# Designing a minibinder against an iron-sulfur cluster biosynthesis protein

The target is an iron-sulfur cluster biosynthesis family protein from Bacillus alveayuensis.

Target sequence: MKITFTNKAIAKLLETVNNEQDCYVKLKYDTEGCGCTVSGIASLWIVKDIDDEDLRIKTNFLPVYVEKSEWIFFDEDMKIDFHESAHTYMLISPQQVLNPRMSCVVK

Starting binder: SRRLRVIIEVAEEMEKLYKEFVKKNPLSPEQANMLKNMYKKRDKMPELFVDDKNAEKYAYLHLDIFINTLKELA

A model of the two together, with the target as the first chain:
Amino acid sequence: MKITFTNKAIAKLLETVNNEQDCYVKLKYDTEGCGCTVSGIASLWIVKDIDDEDLRIKTNFLPVYVEKSEWIFFDEDMKIDFHESAHTYMLISPQQVLNPRMSCVVK
Amino acid sequence: SRRLRVIIEVAEEMEKLYKEFVKKNPLSPEQANMLKNMYKKRDKMPELFVDDKNAEKYAYLHLDIFINTLKELA
């Protein structure tokens, strides 16, 4: 699995993580609304703790952590971009747009 | 190894279930792409997991997730 941040995404995410002490960046497949896997949404979570079993993905920026159970929902080559006009991230791959309006949530 | 064999068998089972499912259940291009991406990426799984016990455990867990996803789309 490979995750690449654009320069705009790095700049924006750095603003968020600089306000947090000792945090991790996690890529989540969030199904909590209905528990339906088809309706799951990719989201960035800024967290204080990670599970020892979480996958640590090296990137061109900060490491990104992914739960092994959720790995199947993501693609092998993904890019995280930030759209300044919409104030949202985007998660894309060569195969699909995983989330055109991805939030970053401080947990 | 036995763990690699299980991973391959799970990926083949997902693809088989997908092919049987689409015969009876129309999918949007996005839904079809999501399901194909899930079963085609299984070849990368051994490179990401720390040990073979975790790889086998998560292979079966991912199969269960795939089956439940098909049930949701039915």
């Amino acid at each position: 699995m490979k995750i690449t941040f654009t320069n705009k995404a790095i700049a924006k995410l750095l603003e968020t993580v600089n306000n947090e002490q000792d945090c991790y960046v996690k890529l989540k497949y969030d199904t909590e609304g209905c528990g339906c896997t088809v309706s799951g949404i990719a989201s960035l979570w800024i967290v204080k703790d990670i599970d020892d079993e979480d996958l640590r993905i090296k990137t061109n920026f900060l490491p990104v952590y992914v739960e092994k159970s959720e790995w199947i929902f993501f693609d092998e080559d993904m890019k995280i971009d930030f759209h300044e006009s919409a104030h949202t991230y985007m998660l894309i791959s060569p195969q699909q747009v995983l989330n055109p309006r991805m939030s970053c949530v401080v947990k | 190894s036995r763990r690699l064999r299980v991973i391959i068998e799970v990926a083949e089972e997902m693809e088989k279930l997908y092919k049987e499912f689409v015969k009876k259940n129309p999918l949007s291009p996005e839904q079809a792409n999501m399901l194909k991406n899930m079963y085609k990426k299984r070849d990368k799984m051994p490179e990401l997991f720390v040990d073979d016990k975790n790889a086998e455990k998560y292979a079966y867990l991912h199969l269960d997730i795939f089956i439940n996803t098909l049930k949701e789309l039915a």

All structures and changes in binding described here are computed predictions, not measurements.

## Step 1

Problem: What does K41V do in the binder's second helix?

Solution: Predicted affinity decreases. The lysine lies against target W71 and I72 and hydrogen-bonds to the backbone of target W71 and F74. Valine, short and unable to bond through its side chain, keeps no stable contact. Binder K44 picks up some of these contacts, apparently without making up the loss. The starting design remains the incumbent, the best so far.

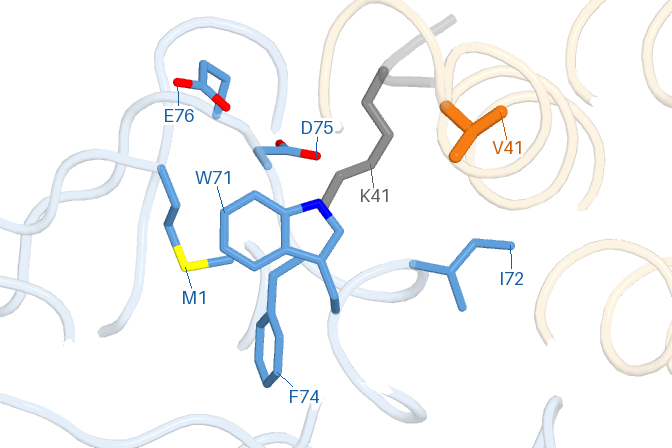
K41V near target W71, I72 and F74, with the old side chain in gray, the new one in orange and target residues in blue. Here and below, any dashes link polar atoms that lie close in one sampled model; a bond that most other predictions lack is treated as absent in the text.

## Step 2

Problem: How do N33R, M34F and K44N, all in helix 2, act together?

Solution: The predicted effect is positive, and this variant becomes the incumbent. Where methionine touches only target F73, the phenylalanine also reaches target Y29, T37 and V38. Binder R33 gives up a hydrogen bond to the backbone of target Q95, while N44 rests against target E76 as the lysine does. Broader aromatic packing is a plausible source of the gain, but no mutation is tested separately.

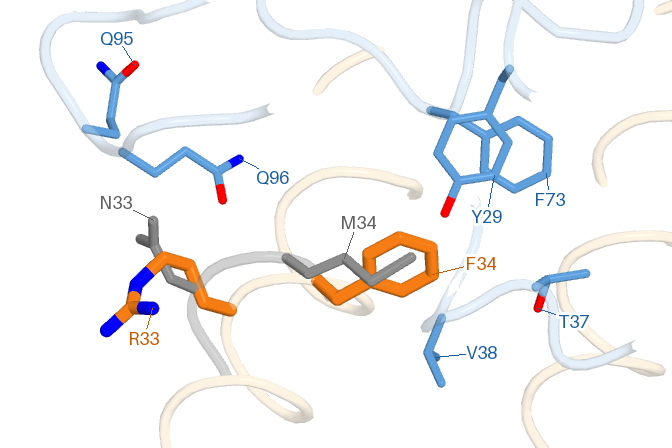
M34F and N33R with target Y29, T37, V38, F73 and Q95.

## Step 3

Problem: What follows from K57R and Y58R in helix 3?

Solution: The pair is predicted to be very damaging and is dropped. In the incumbent, binder K57 forms a salt bridge with target E53, while Y58 hydrogen-bonds to that glutamate and leans on target K68. The variant cannot be placed reliably on the target. Trading a ring for a positive charge beside a target lysine may contribute.

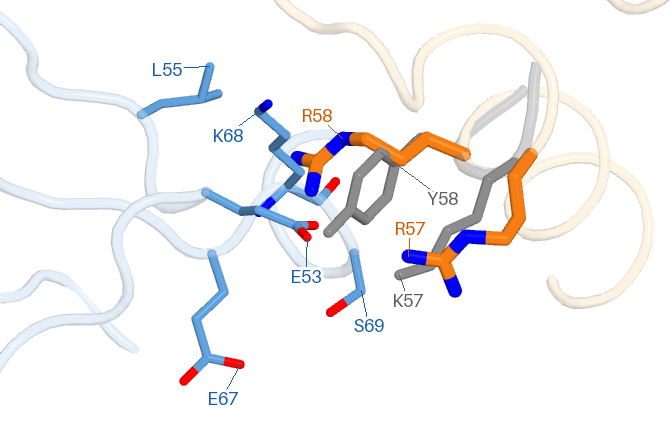
Y58R and K57R overlaid on the incumbent's pose, near target E53 and K68.

## Step 4

Problem: How does H62Q fare in the middle of helix 3?

Solution: Predicted affinity decreases sharply, so the incumbent stands. Histidine bonds to the backbone of target K68 and nestles against target S69, W71 and I72. In this design, glutamine retains only the contact with I72, and the lost bond and packing probably account for the drop.

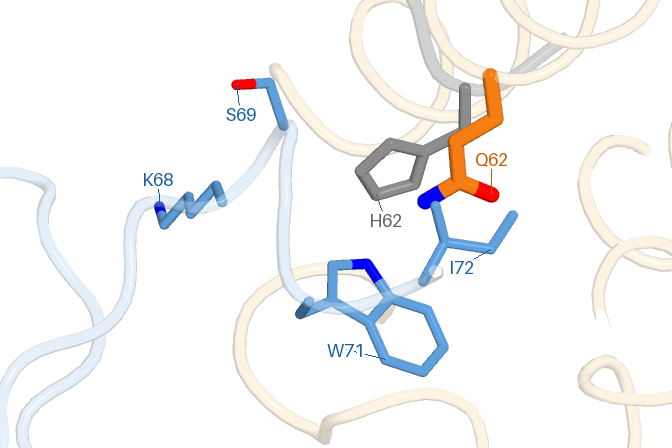
H62Q among target K68, S69, W71 and I72.

## Step 5

Problem: What happens when K41D reverses a charge in helix 2?

Solution: The predicted effect is strongly negative, and the lysine stays. No dependable binding pose emerges. Aspartate probably cannot reproduce the long chain's packing against target W71, I72 and F74, or donate its hydrogen bond to the F74 backbone. It would also bring negative charge toward target D75 and E76.

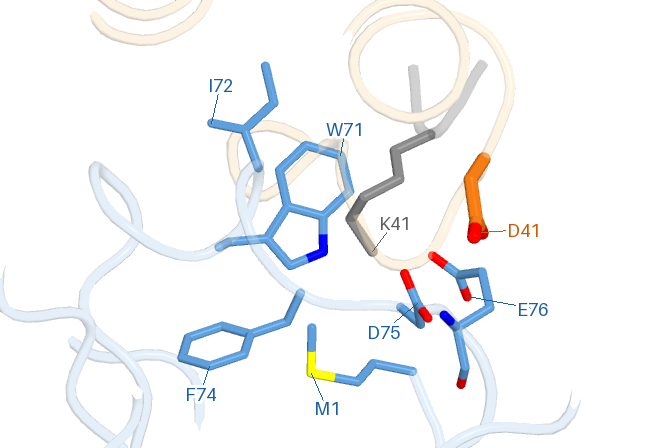
K41D overlaid on the incumbent's pose, near target W71, F74, D75 and E76.

## Step 6

Problem: What comes of exchanging one hydrophobic residue for another with M38L?

Solution: Predicted affinity decreases, and methionine is retained. In helix 2, the methionine touches target I72, while leucine touches both I72 and F73. The contacts therefore do not explain the loss.

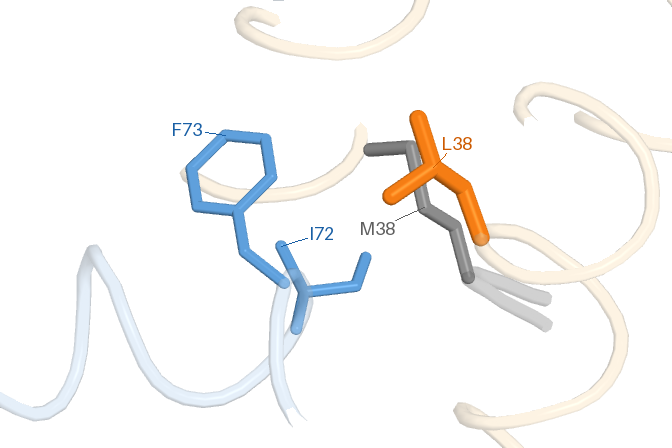
M38L beside target I72 and F73.

## Step 7

Problem: How does the design respond to N44F in helix 2?

Solution: The mutation is predicted to be severely damaging and is discarded. Asparagine sits against target E76, whereas the phenylalanine variant has no trustworthy pose. A bulky, nonpolar ring may be a poor neighbor for that carboxylate.

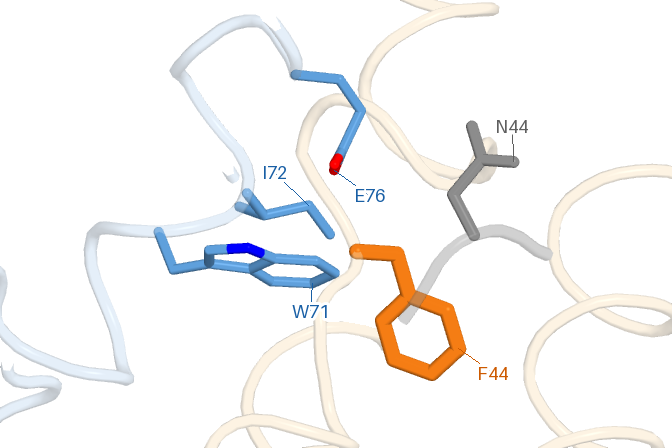
N44F overlaid on the incumbent's pose, near target W71, I72 and E76.

## Step 8

Problem: What is the effect of M45L in helix 2?

Solution: It is predicted to be tolerated, with essentially no change. Both side chains rest on target W71, suggesting that either can cover this part of the ring. The incumbent keeps its methionine.

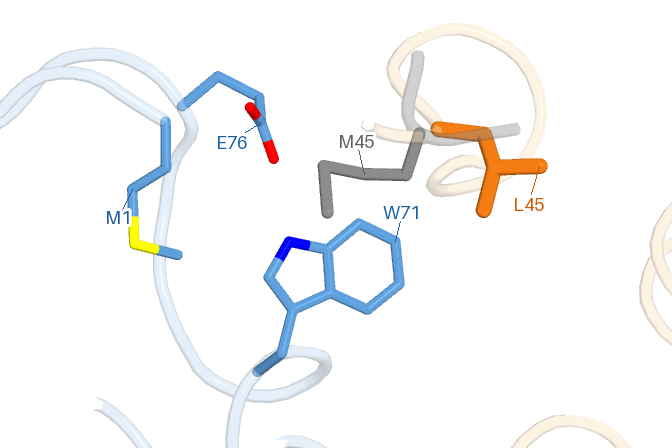
M45L near target W71, M1 and E76.

## Step 9

Problem: What do H62Q and N68K do together in helix 3?

Solution: The pair is predicted to be advantageous and gives a new incumbent. Binder N68 has no lasting contact, but its lysine replacement bonds to the backbone of target G35 and lies along target T37. Binder Q62 now preserves the bond to the backbone of target K68 and the packing on W71, though it lacks histidine's contacts with S69 and I72. Elsewhere, binder E72 regains a bond to the backbone of target V38, F34 leaves target Y29 and T37, and K57 loses its salt bridge.

Because H62Q alone is predicted to be very damaging in step 4, N68K makes the difference here, perhaps by anchoring helix 3 to the target loop.

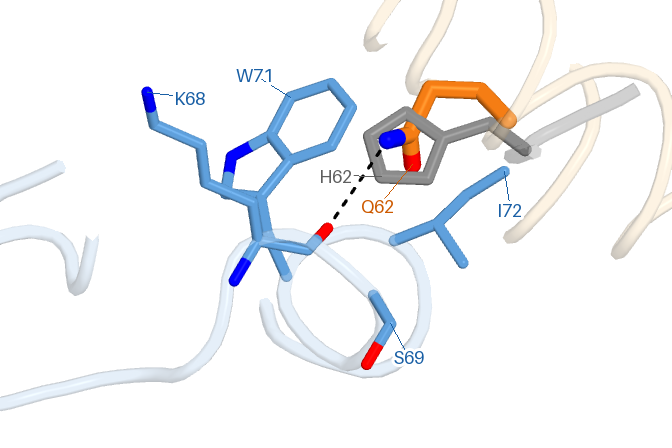
H62Q with target K68, S69, W71 and I72.

## Step 10

Problem: What results from K41Y in helix 2 with L61Q in helix 3?

Solution: Predicted affinity decreases steeply, and neither is adopted. Tyrosine touches only target W71, forfeiting the lysine's packing on I72 and F74, its backbone bond to F74 and its salt bridge to E76. Binder position 61 contacts target S69 as either leucine or glutamine. The lysine's loss is the likelier cause, though the two mutations are not separated.

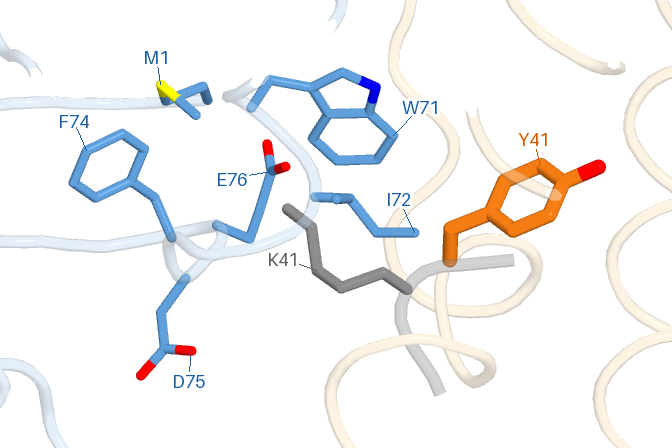
K41Y near target W71, I72, F74 and E76.

## Step 11

Problem: How do M38I, N44K and Q62H combine across helices 2 and 3?

Solution: Predicted affinity is about unchanged, so the incumbent stays. Isoleucine covers target I72 and F73 as methionine does. Binder position 44 shifts from target E76 to W71, and histidine keeps glutamine's backbone bond and W71 packing while adding target I72. The main contacts survive, although opposing effects could be cancelling.

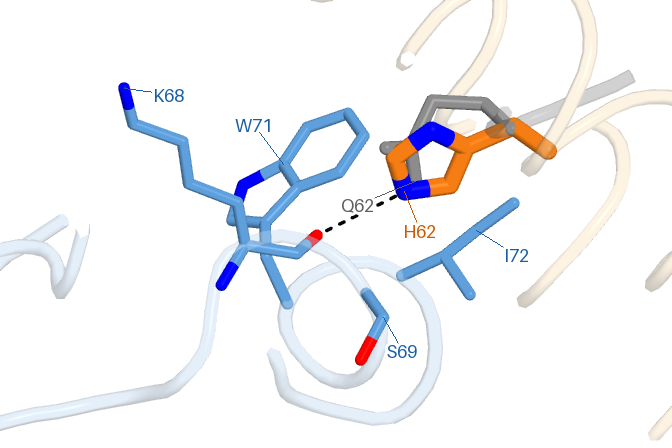
Q62H beside target K68, S69, W71 and I72.

## Step 12

Problem: What happens with N44Q in helix 2 and E72S near the end of helix 3?

Solution: The predicted effect is heavily negative, and both are set aside. The variant has no reliable pose. In the incumbent, binder N44 touches target E76, while E72 lies along target C36 and T37 and accepts hydrogen bonds from T37 and the backbone of T37 and V38. Serine is probably too short to hold this loop, but N44Q may share responsibility.

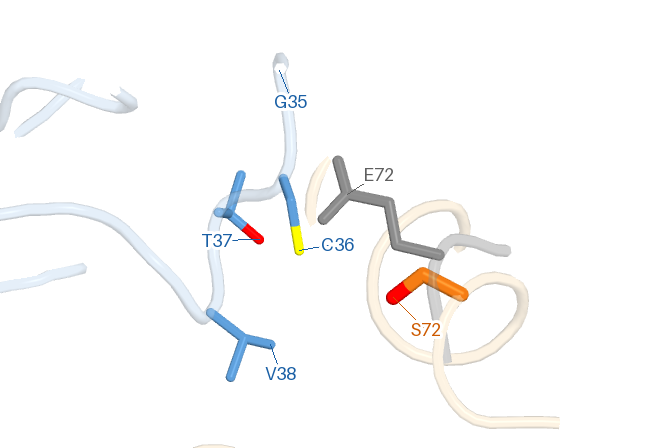
E72S overlaid on the incumbent's pose, near target G35, C36, T37 and V38.

## Step 13

Problem: Where do R33N in helix 2 and Q62K in helix 3 lead?

Solution: Together they are predicted to be highly damaging, and the incumbent stands. No convincing pose is found. Binder R33 has no persistent contact to lose, so suspicion falls on position 62, where glutamine bonds to the backbone of target K68 and packs against W71. A charged lysine may be hard to accommodate there.

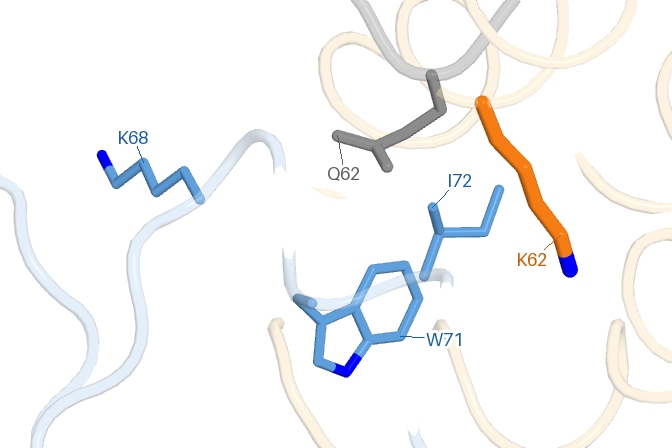
Q62K overlaid on the incumbent's pose, near target K68, W71 and I72.

## Step 14

Problem: What do M38V in helix 2 and Y58Q and E72N in helix 3 bring?

Solution: Predicted affinity decreases, and none is carried forward. Valine still meets target I72 and F73. Glutamine stays against target K68 but lacks tyrosine's bond and packing with E53. Asparagine loses all of the glutamate's hold on target residues 36 to 38, and binder K68, T69 and L73 also lose contacts with that loop. This loosening may matter most, though all three mutations could contribute.

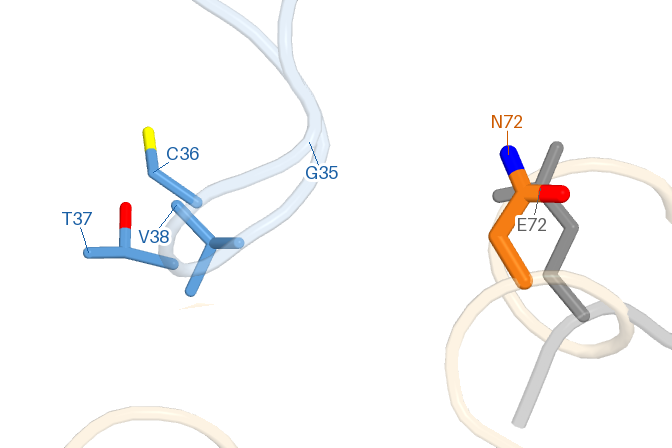
E72N beside target G35, C36, T37 and V38.

## Step 15

Problem: What does L70M do in helix 3?

Solution: Predicted affinity increases substantially, making this the incumbent. Neither leucine nor methionine has a sustained contact with the target. However, binder K41 gains a bond to the backbone of target W71 and packing against E76. Methionine might alter how the binder's helices sit together, but the contacts do not establish a mechanism.

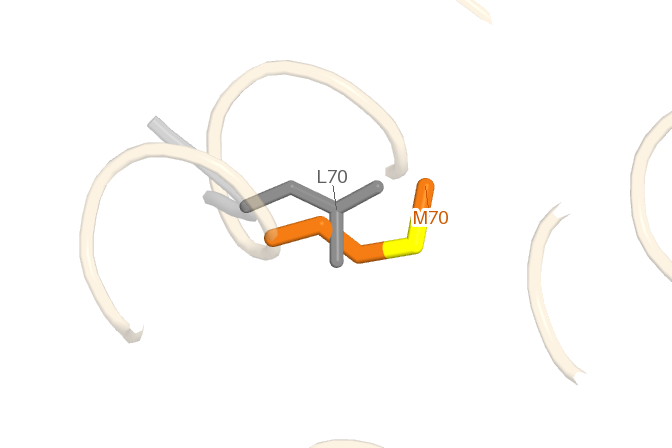
L70M, with no target residue close enough to be drawn.

## Step 16

Problem: What follows when E72Q swaps an acid for an amide in helix 3?

Solution: The predicted effect is strongly negative, and glutamate remains. The variant cannot be positioned with confidence. Glutamine has nearly the same reach, so the bonds to target T37 and V38 seem to depend on the carboxylate, whose charged oxygens suit backbone NH and hydroxyl donors. The serine and asparagine variants fit this reading.

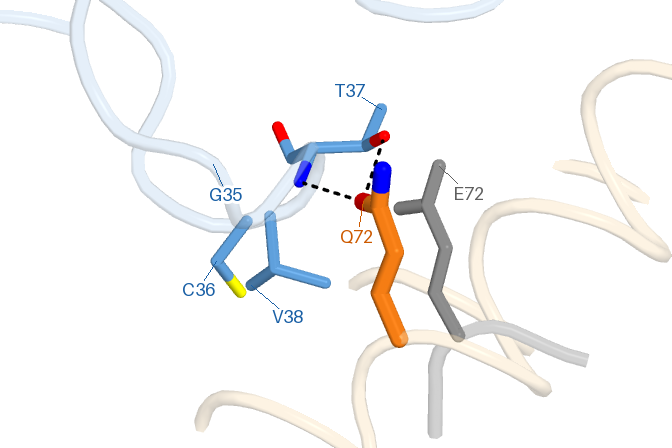
E72Q overlaid on the incumbent's pose, near target G35, C36, T37 and V38.

## Step 17

Problem: How do E30Q in helix 2 and V50L and D51E in the following loop fare?

Solution: Predicted affinity decreases markedly, so all three are dropped. None of these positions holds a stable target contact before or after. Binder N44 gains a hydrogen bond to target E76, while K41 loses the two contacts acquired in step 15. The effect appears indirect, and its origin is unclear.

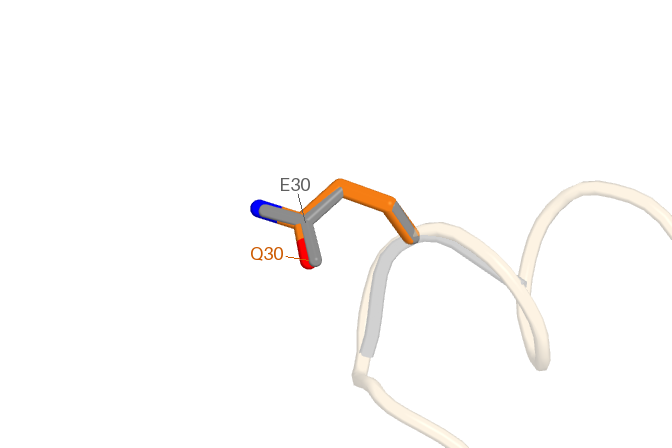
E30Q, with no target residue near enough to appear.

## Step 18

Problem: What is the outcome of N44E in helix 2 with Q62Y in helix 3?

Solution: The combination is predicted to be damaging and is not kept. Glutamate preserves asparagine's packing on target W71 and E76 but puts two negative charges close together. Tyrosine retains the backbone bond and W71 contact, adding packing on target K68 and I72. Meanwhile, binder F34 loses target F73, and K41 loses its W71 bond and F74 packing. Repulsion or displacement by the larger ring could each be involved.

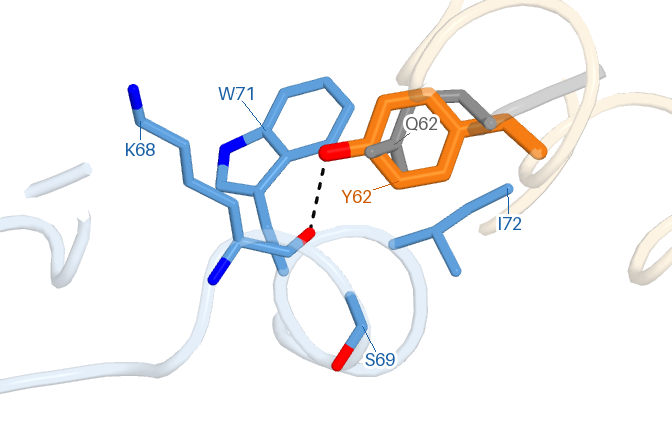
Q62Y among target K68, S69, W71 and I72.

## Step 19

Problem: What comes of M14Y in helix 1 with K41Y and E47M in helix 2?

Solution: The predicted effect is severely negative, leaving the incumbent in place. The variant has no credible pose. Binder M14 only grazes target I72 and E47 has no regular contact, whereas K41 engages target W71, I72, F74 and E76. Removing the lysine is the likeliest cause, in line with its other replacements.

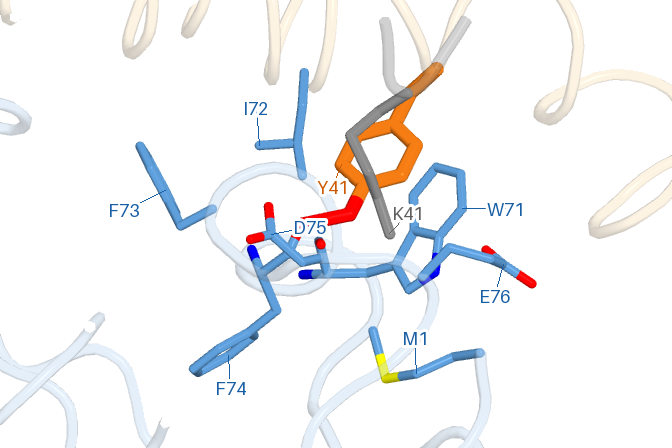
K41Y overlaid on the incumbent's pose, near target W71, I72, F74 and E76.

## The resulting design

The best design comes from step 15 and carries N33R, M34F, K44N, H62Q, N68K and L70M. Its predicted affinity is far higher than the starting binder's, and its interface is modelled with confidence.

Final binder: SRRLRVIIEVAEEMEKLYKEFVKKNPLSPEQARFLKNMYKKRDNMPELFVDDKNAEKYAYLQLDIFIKTMKELA

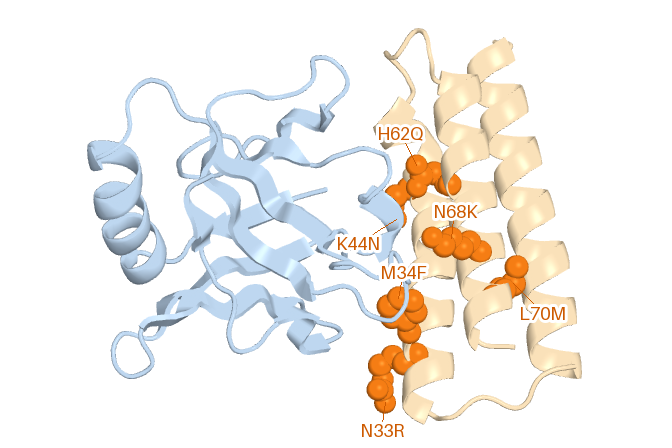
The final complex, with the target in pale blue, the binder in pale orange and side chains that differ from the start as orange spheres.

## What does this target want from a binder?

The predictions favor two polar anchors. Lysine at binder position 41 combines packing, backbone hydrogen bonds and a salt bridge around target W71, F74 and E76. Glutamate at binder position 72 holds the target's G35 to V38 loop, supported by lysine at 68 and threonine at 69.

They also favor hydrophobic cover for target W71, I72 and F73, provided by phenylalanine at binder position 34, methionine at 38, and methionine or leucine at 45. Tyrosine at 58 lies against target E53 and K68. Position 62 suits a neutral donor to the backbone of target K68: histidine, or glutamine when accompanied by N68K. Methionine is preferred to leucine at 70, despite making no steady target contact.

The predictions argue against replacing binder K41 or E72, even with a near match such as E72Q, and against leucine at 38 or phenylalanine at 44. On weaker evidence from combined mutations, they also discourage an acid at 44, arginine at 58 and lysine at 62.